# Editing a helical minibinder against a deazaflavin-dependent nitroreductase

The starting design was a 79-residue minibinder that laid two helices against a loop-rich surface of a bacterial deazaflavin-dependent nitroreductase. All structures and binding effects here were computed, and none was measured.

Target sequence: MSEPTYTPPDLLLVGEDHVRAYRETCGETGYLWNGVPTLLLTVTGRRTGRSLTSALIFGRDGDDYLVVASMGGAPRHPSWYLNLQADPAATIQVRADELEVVARTASADEKPRLWKTMTDVWPNYDVYQSRTDRDIPVIVLTPYSHRHDHG

Starting design: MSLRERVIEFFLSLKWAAMFAFLWEADRIAREADENGGSEEEFQRKREEARKDMKKTYYKLDRQFQAALAEVRRLEAAQ

Predicted starting complex, target first:
């Protein structure tokens, strides 16, 4: 029926402005975007080696972080997701904490549960999925230094 | 749903669409820069121009929204 949210987008926190504000203030500005938590994800461009940082809504599953490759229902996967498929090593910043992570796409078996976790954070993901034929992936980001202790 | 509510929902959806159109364009620019190289300066300039264009569209929509909302209020007061 109507859009799940009744608030306009926060134009002060768009694109590079969001990333810069987040970095400069350790998330004091930018952690909450339209009232929901975000992180910064930095990936390496698969062809050029260029770093690309995006501010993304996130959720949690145990010690893991969850992000959604929706881009509002765009017909193609976002470039950051394609770059993670080529090189799953990435970094995230959550407020002042910087973490090395390894990315994986949620399996078909776990996707329904993790999708619900993400729609509890941002219900609009259901609207975005309705806009596109692609199956919008949920990406699981596991802190790497924690996993190093086992191996 | 009232006329006021329909006007609010319509313009909110357009404002969100403008933001997502920018995000999609910024992603396309990043993809092209990764595929074709080019200078960091040119990459950043293209993304900044797309962001400026999005803001122009948004502020135009906001002016139209305020005008439409004012007209709805006049119609409601006349009843």
């Amino acid at each position: 029926m109507s859009e799940p949210t009744y608030t306009p987008p926060d134009l002060l926190l768009v694109g590079e402005d969001h990333v810069r504000a987040y970095r400069e203030t350790c998330g004091e500005t930018g952690y909450l975007w339209n009232g929901v938590p975000t992180l910064l994800l930095t990936v390496t461009g698969r062809r050029t080696g260029r770093s690309l940082t995006s501010a993304l809504i996130f959720g949690r599953d145990g010690d893991d972080y969850l992000v959604v490759a929706s881009m509002g229902g765009a017909p193609r996967h976002p470039s950051w997701y394609l770059n993670l498929q080529a090189d799953p090593a990435a970094t995230i910043q959550v407020r002042a904490d910087e973490l090395e992570v390894v990315a994986r796409t949620a399996s078909a078996d776990e996707k329904p549960r993790l999708w619900k976790t993400m729609t509890d954070v941002w219900p609009n993901y259901d609207v975005y999925q309705s806009r596109t034929d692609r199956d919008i992936p949920v990406i699981v980001l596991t802190p790497y230094s924690h996993r190093h202790d086992h191996g | 749903m009232s006329l006021r509510e329909r006007v609010i929902e319509f313009f909110l959806s357009l404002k969100w669409a403008a933001m997502f159109a920018f995000l999609w364009e910024a992603d396309r620019i990043a993809r092209e820069a990764d595929e074709n190289g080019g200078s960091e300066e040119e990459f950043q300039r293209k993304r900044e121009e797309a962001r400026k264009d999005m803001k122009k569209t948004y502020y135009k929509l906001d002016r139209q929204f305020q005008a439409a909302l004012a007209e709805v209020r006049r119609l409601e007061a006349a009843q």

Helix 1 made most of the contacts. Binder Trp16 and Met19 lay against a hydrophobic patch that included target Pro9 and Trp33, while binder Asp27 and Asp34 hydrogen-bonded to the target around Ser79 and Thr48, respectively. Helix 2 ran past target Leu11 and Val14 and formed salt bridges with target Asp17 and Arg50.

Each candidate was compared with the parent, meaning the best design up to that point. All edits were made on the binder.

## 1. R31E

Binder Arg31, in helix 1, hydrogen-bonded to the backbone of target His77. Reversing its charge was predicted to be neutral, and the parent was kept.

The glutamate formed salt bridges with target Arg46 and Arg47 and touched Ser79, but binder Asp34 lost its own bridge to target Arg46. The new interactions may only have replaced the old ones.

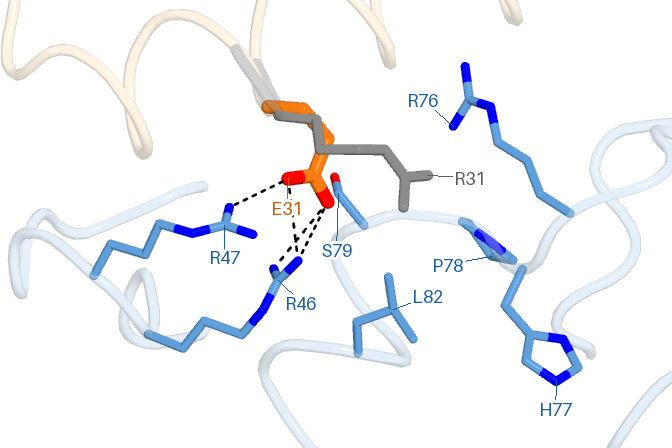
R31E near target Arg46, Arg47 and His77, with the old side chain in gray, the new one in orange and target residues in blue. Here and below, any dashes link polar atoms that lie close in one sampled model; some don't hold up in repeat predictions, and the text doesn't count them.

## 2. K15M and D27N

In helix 1, binder Lys15 grazed target Pro8 and Pro9. Binder Asp27 rested on target Met71 and Pro78 and hydrogen-bonded to both the backbone and side chain of Ser79. With both edits, predicted affinity stayed about level, and neither was retained.

The methionine settled against target Pro9, and the asparagine bonded to the backbones of target His77 and Ser79. Binder Met19 and Trp24 gained contacts while Asp34 lost some, which suggested an even trade.

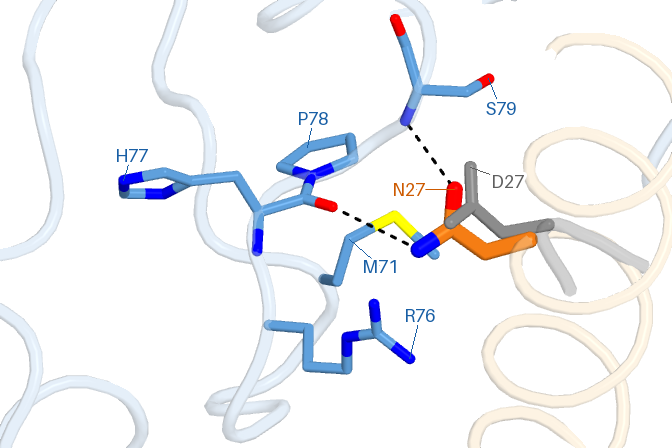
D27N beside target Met71, His77, Pro78 and Ser79.

## 3. G37D

Binder Gly37, in the loop between the helices, made only glancing contact with target Arg50. An aspartate here was predicted to be neutral, so the parent stood.

The new side chain touched target Thr48 but formed no salt bridge with the nearby arginine, perhaps explaining why the added charge brought little.

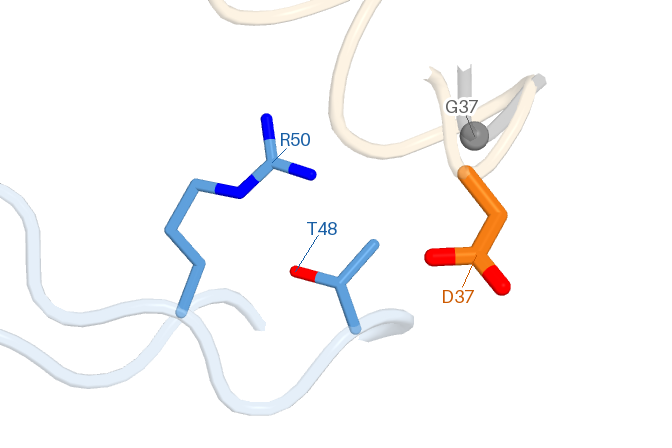
G37D with target Thr48 and Arg50.

## 4. L23F

Binder Leu23, in helix 1, only just reached target Met71. The phenylalanine candidate was expected to bind about as well as the parent and was set aside.

The ring made the same marginal contact, so the extra hydrophobic bulk apparently went unused.

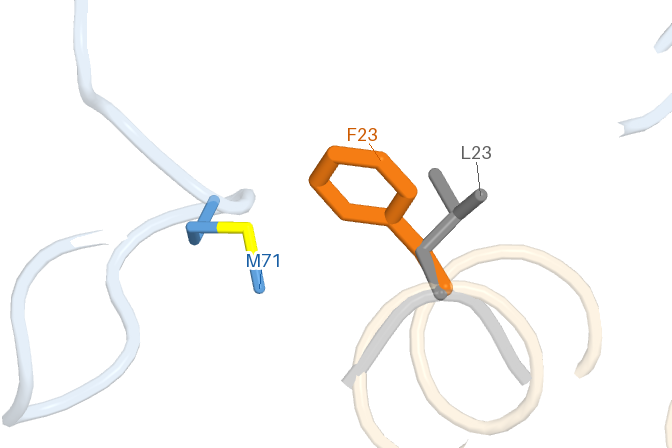
L23F near target Met71.

## 5. D34I and G37N

Binder Asp34, late in helix 1, touched target Gly45, formed a salt bridge with Arg46, and hydrogen-bonded to the Arg47 and Thr48 backbones and the Thr48 side chain. Binder Gly37 lay at the fringe of target Arg50. Predicted affinity fell sharply, and both edits were dropped.

The binder adopted a different pose, in which neither new residue kept a steady contact. Isoleucine cannot replace a carboxylate's polar bonds, making D34I the likelier cause, although the edits were not tested separately.

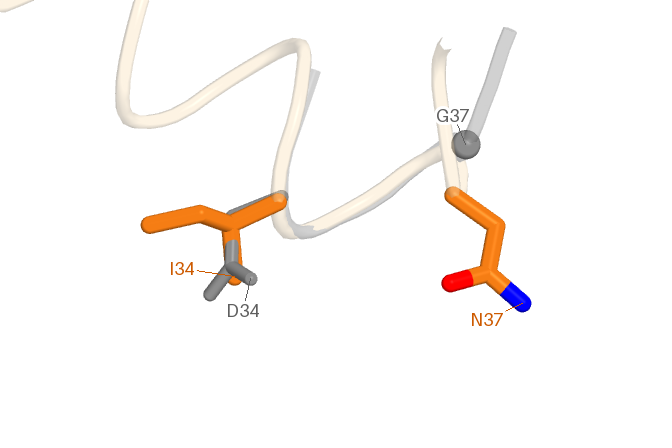
D34I and G37N, with the parent superimposed on the candidate's pose.

## 6. Y58Q

Binder Tyr58, in helix 2, lay against target Pro9 and Leu11. Replacing it with glutamine was predicted to be beneficial, and this candidate became the parent.

The glutamine touched target Leu12 instead, while binder Trp16 and Met19 picked up target Leu11. Binder Leu12 shifted from target Pro8 to Pro9, and binder Trp16 let go of target Thr7 and Pro8. This target loop may have settled more favorably against the helices, but the contacts alone did not explain the gain.

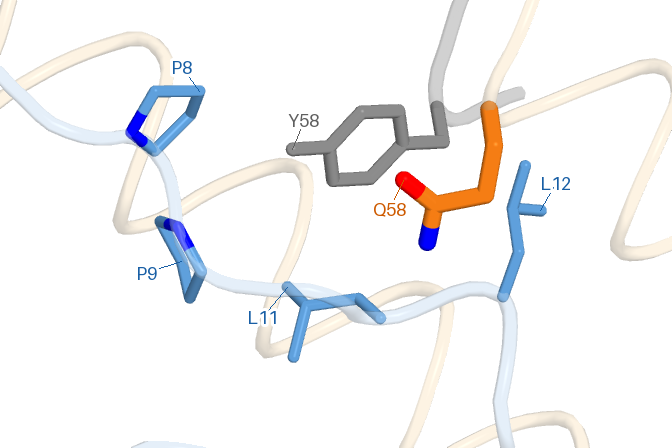
Y58Q beside target Pro8, Pro9, Leu11 and Leu12.

## 7. F22V and D27N

In helix 1, binder Phe22 covered target Val14, and binder Asp27 hydrogen-bonded to target Ser79. Together the edits were predicted to destabilize the complex, and they were not kept.

The valine still reached target Val14. The asparagine held the backbone of target Ser79 but not its side chain, and binder Asp34 lost its bond to the backbone of target Arg47. Since D27N had been tolerated in candidate 2, the smaller side chain at position 22 was a plausible cause, though the parent and the accompanying edit both differed.

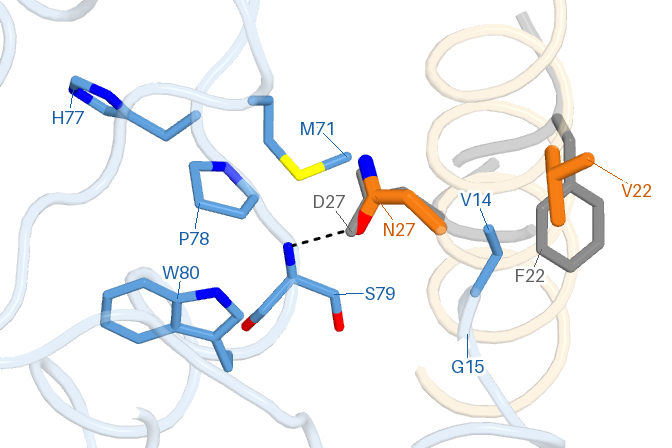
F22V and D27N with target Val14, Met71, Pro78 and Ser79.

## 8. F22Y and M54Y

In the parent, binder Phe22 touched target Val14, and binder Met54, in helix 2, touched target Leu12. The candidate with two tyrosines was expected to be a stronger binder. It became the parent, carrying Y58Q with it.

Both rings contacted target Val14, and binder Tyr54 hydrogen-bonded to the backbone of target Leu11. Farther away, binder Arg47 gained a salt bridge with target Glu16, and binder Ala30 met target Leu52. Tyrosine probably suited a loop that offered both hydrophobic side chains and accessible backbone, but the gain belonged to the pair of edits.

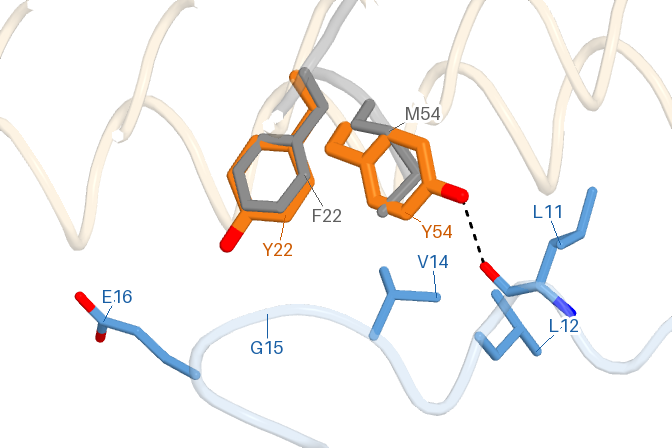
F22Y and M54Y around target Leu11, Leu12 and Val14.

## 9. M19I and A33Q

Binder Met19 lay against target Val14 and Trp33, while binder Ala33, farther along helix 1, brushed target Thr48 and Arg50. This pair was predicted to be deleterious and was discarded.

The isoleucine touched target Pro9 and Val14 but no longer Trp33, and the glutamine stayed peripheral. Binder Gly38 and Phe43 also lost their contacts with target Arg50. Either the shorter, branched residue at 19 or a disturbance near the binder's loop could have been responsible.

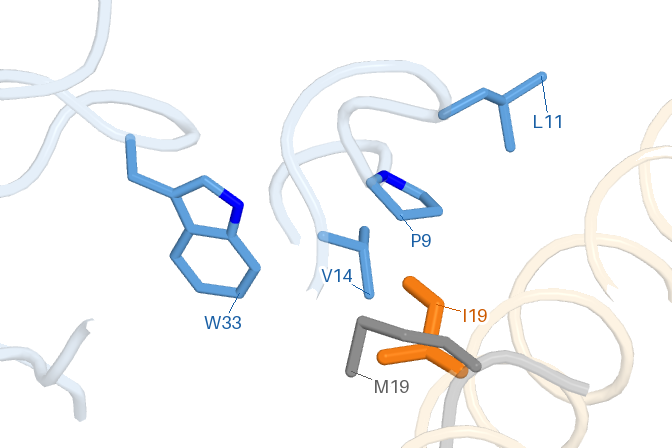
M19I among target Pro9, Leu11, Val14 and Trp33.

## 10. M19Y and E40D

Binder Met19 spanned target Val14 and Trp33, and binder Glu40, early in helix 2, formed a salt bridge with target Arg50. Predicted affinity hardly moved, leaving the parent in place.

The tyrosine kept both partners and added target Leu11, while the shorter aspartate preserved the bridge. Both seemed to do their predecessors' jobs, with gains and losses elsewhere roughly balancing.

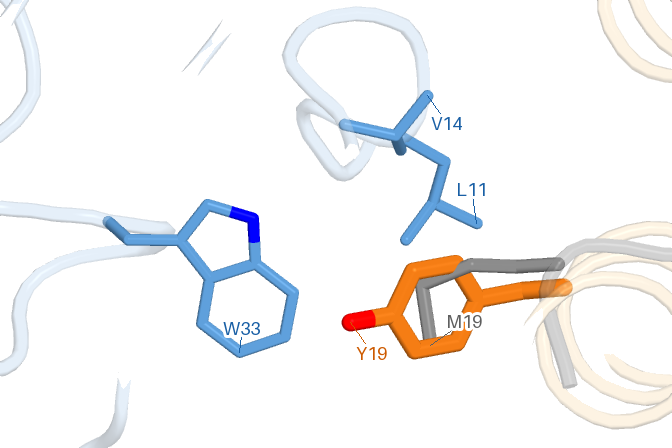
M19Y with target Leu11, Val14 and Trp33.

## 11. R31E

In the current parent, binder Arg31 bonded to the backbone of target His77 and sat near the like charge of target Arg76. Glutamate was predicted to be neutral in this background too, and was not adopted.

It paired with target Arg46 and Arg47 and touched Ser79. The better charge match may have been offset by losing the backbone bond and the contact between binder Ala30 and target Leu52.

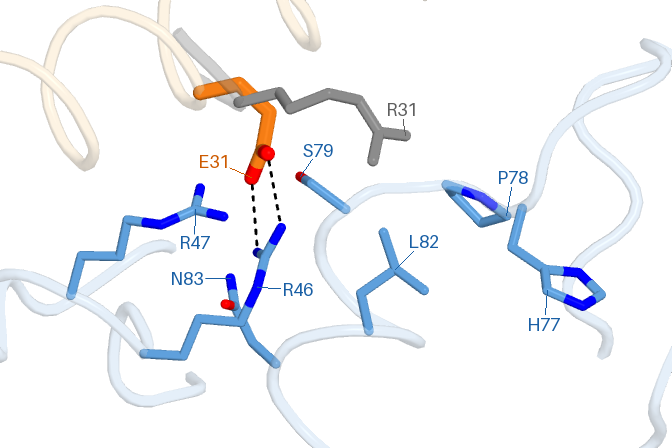
R31E among target Arg46, Arg47, His77 and Ser79.

## 12. F43Y

Binder Phe43, in helix 2, rested on target Arg50 and Leu52. Adding a hydroxyl was predicted neither to stabilize nor to destabilize the complex, so phenylalanine stayed.

The tyrosine kept only the contact with target Arg50. Its hydroxyl found no hydrogen-bond partner on the target and so probably had little to add.

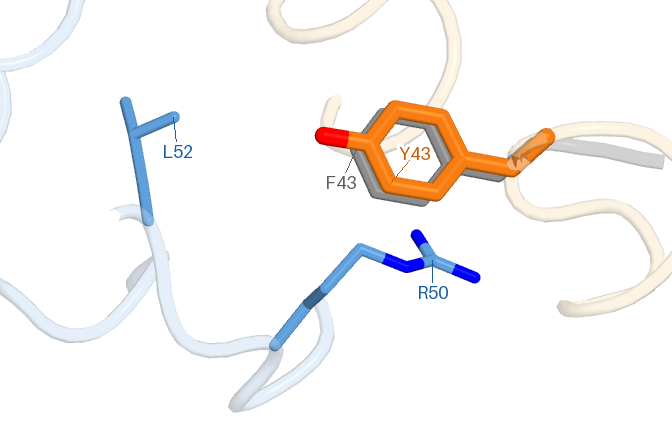
F43Y beside target Arg50 and Leu52.

## 13. Y54E

Binder Tyr54 bonded to the backbone of target Leu11 and leaned on Val14. With glutamate in its place, the candidate was expected to be a weaker binder, and the parent was retained.

The glutamate made no lasting target contact, and binder Gln58 lost target Leu12. New contacts elsewhere evidently did not compensate. A shorter, charged side chain probably could neither cover the hydrophobic loop nor reproduce the backbone bond.

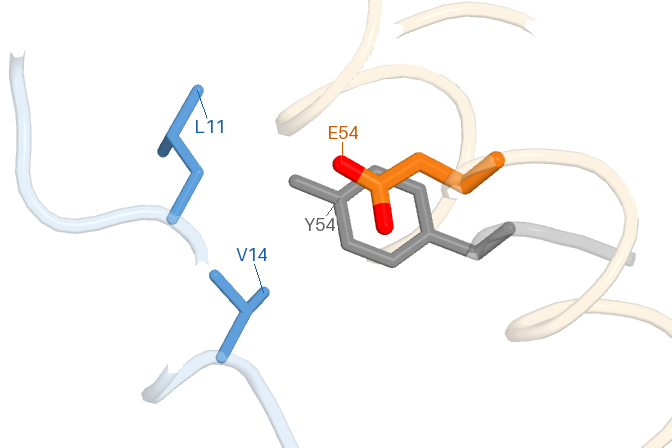
Y54E near target Leu11 and Val14.

## 14. Y59W

Binder Tyr59, in helix 2, touched target Leu12. Enlarging it to tryptophan left predicted affinity about the same, and the edit was not carried forward.

The indole had no steady hold on the target, suggesting that the original contact contributed little.

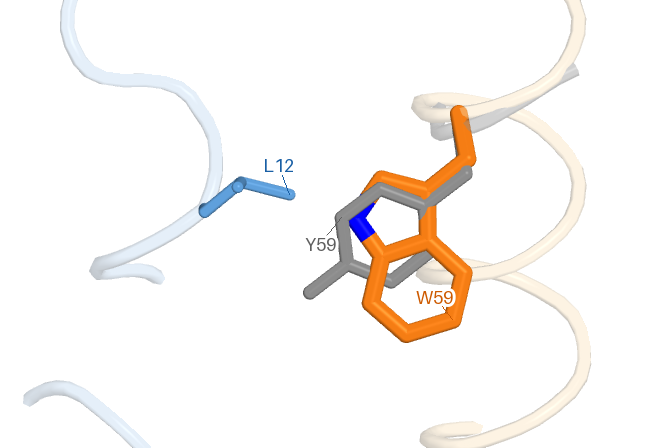
Y59W near target Leu12.

## 15. W24E

Binder Trp24, in helix 1, lay across target Met71, Ala74 and Arg76. The change to glutamate was predicted to be neutral, and the parent was unchanged.

The glutamate still touched target Met71 and Ala74 but formed no salt bridge with Arg76. A large aromatic group appeared unnecessary at this spot.

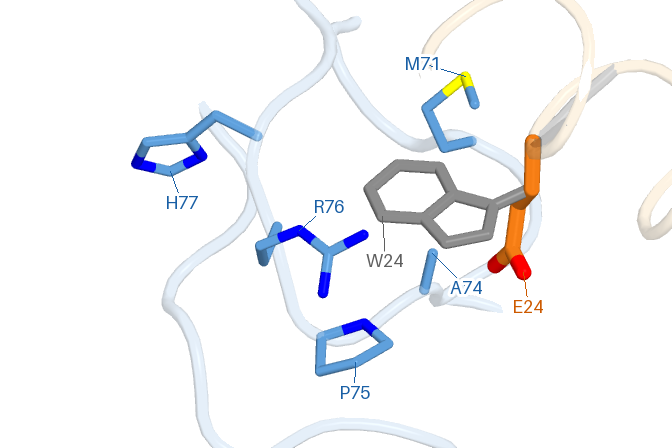
W24E with target Met71, Ala74 and Arg76.

## 16. F20N and Q58Y

Binder Phe20, in helix 1, contacted target Met71, Gly72 and Tyr128, and binder Gln58 contacted target Leu12. The candidate was expected to be neither a stronger nor a weaker binder, and it was set aside.

The asparagine lost steady contact with the target, while the restored tyrosine lay on target Leu12 rather than its original partners. The contacts did not explain why removing the phenyl ring and undoing Y58Q together cost so little.

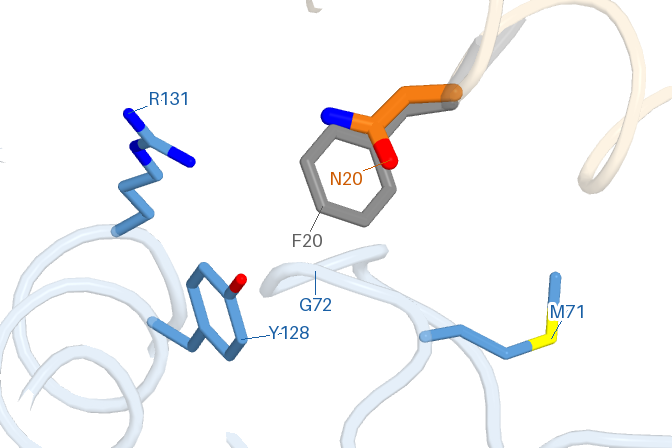
F20N near target Met71, Gly72, Tyr128 and Arg131.

## 17. Q58M

Binder Gln58, resting on target Leu12, was exchanged for the similarly sized but nonpolar methionine. The edit was predicted to be neutral, and glutamine was kept.

The methionine reached both target Leu11 and Leu12, while binder Tyr59 lost its contact with the latter. Packing seemed to have been redistributed rather than increased.

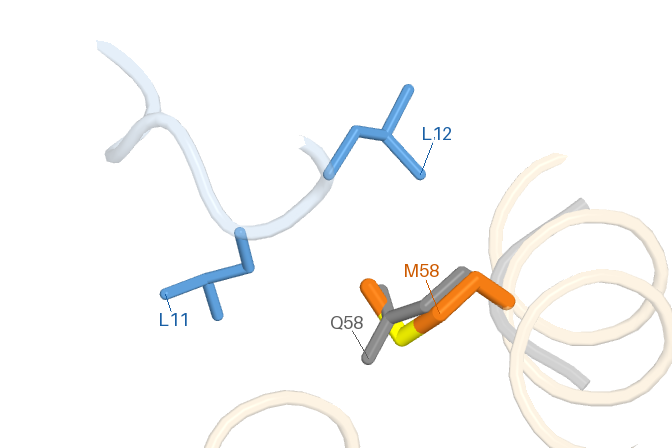
Q58M beside target Leu11 and Leu12.

## The final design

The best design overall was candidate 8, which differed from the start by F22Y, M54Y and Y58Q. It was expected to be a much stronger binder than the starting design, and its interface was modelled with confidence.

Final sequence: MSLRERVIEFFLSLKWAAMFAYLWEADRIAREADENGGSEEEFQRKREEARKDYKKTQYKLDRQFQAALAEVRRLEAAQ

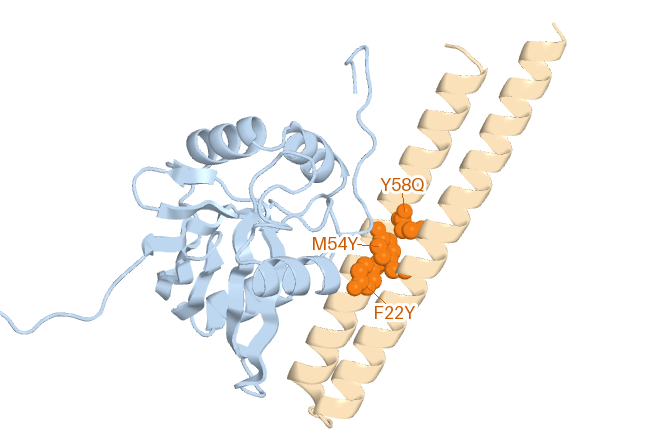
The final complex, with the target in pale blue, the binder in pale orange and the side chains changed by F22Y, M54Y and Y58Q as orange spheres.

## What this target wants from a binder

Along the target loop from Pro9 to Val14, the predictions favored hydrophobic cover combined with a backbone hydrogen bond. Binder Tyr22 and Tyr54 supplied this together, alongside Trp16, which was never varied. At binder position 19, methionine and tyrosine both reached target Trp33 and appeared in comparably ranked designs. Glutamine at binder position 58 improved on the starting tyrosine, but methionine later did as well, so the amide did not seem essential.

On the polar side, the favored designs kept binder Asp34 bonded to the target loop from Arg46 to Thr48, a small hydrogen-bonding residue at binder position 27 against target Ser79, and an acid at binder position 40 opposite target Arg50. Binder positions 23, 24, 31, 37, 43 and 59 each tolerated a single edit without predicted gain, so extra bulk or extra salt bridges were not enough in themselves.

The predictions disfavored glutamate at binder position 54. They also disfavored all three pairs of edits that put a β-branched residue into helix 1, at position 19, 22 or 34, although none of those edits was tested alone. The change most to be avoided was D34I with G37N, which removed the aspartate's polar network and altered the modelled pose.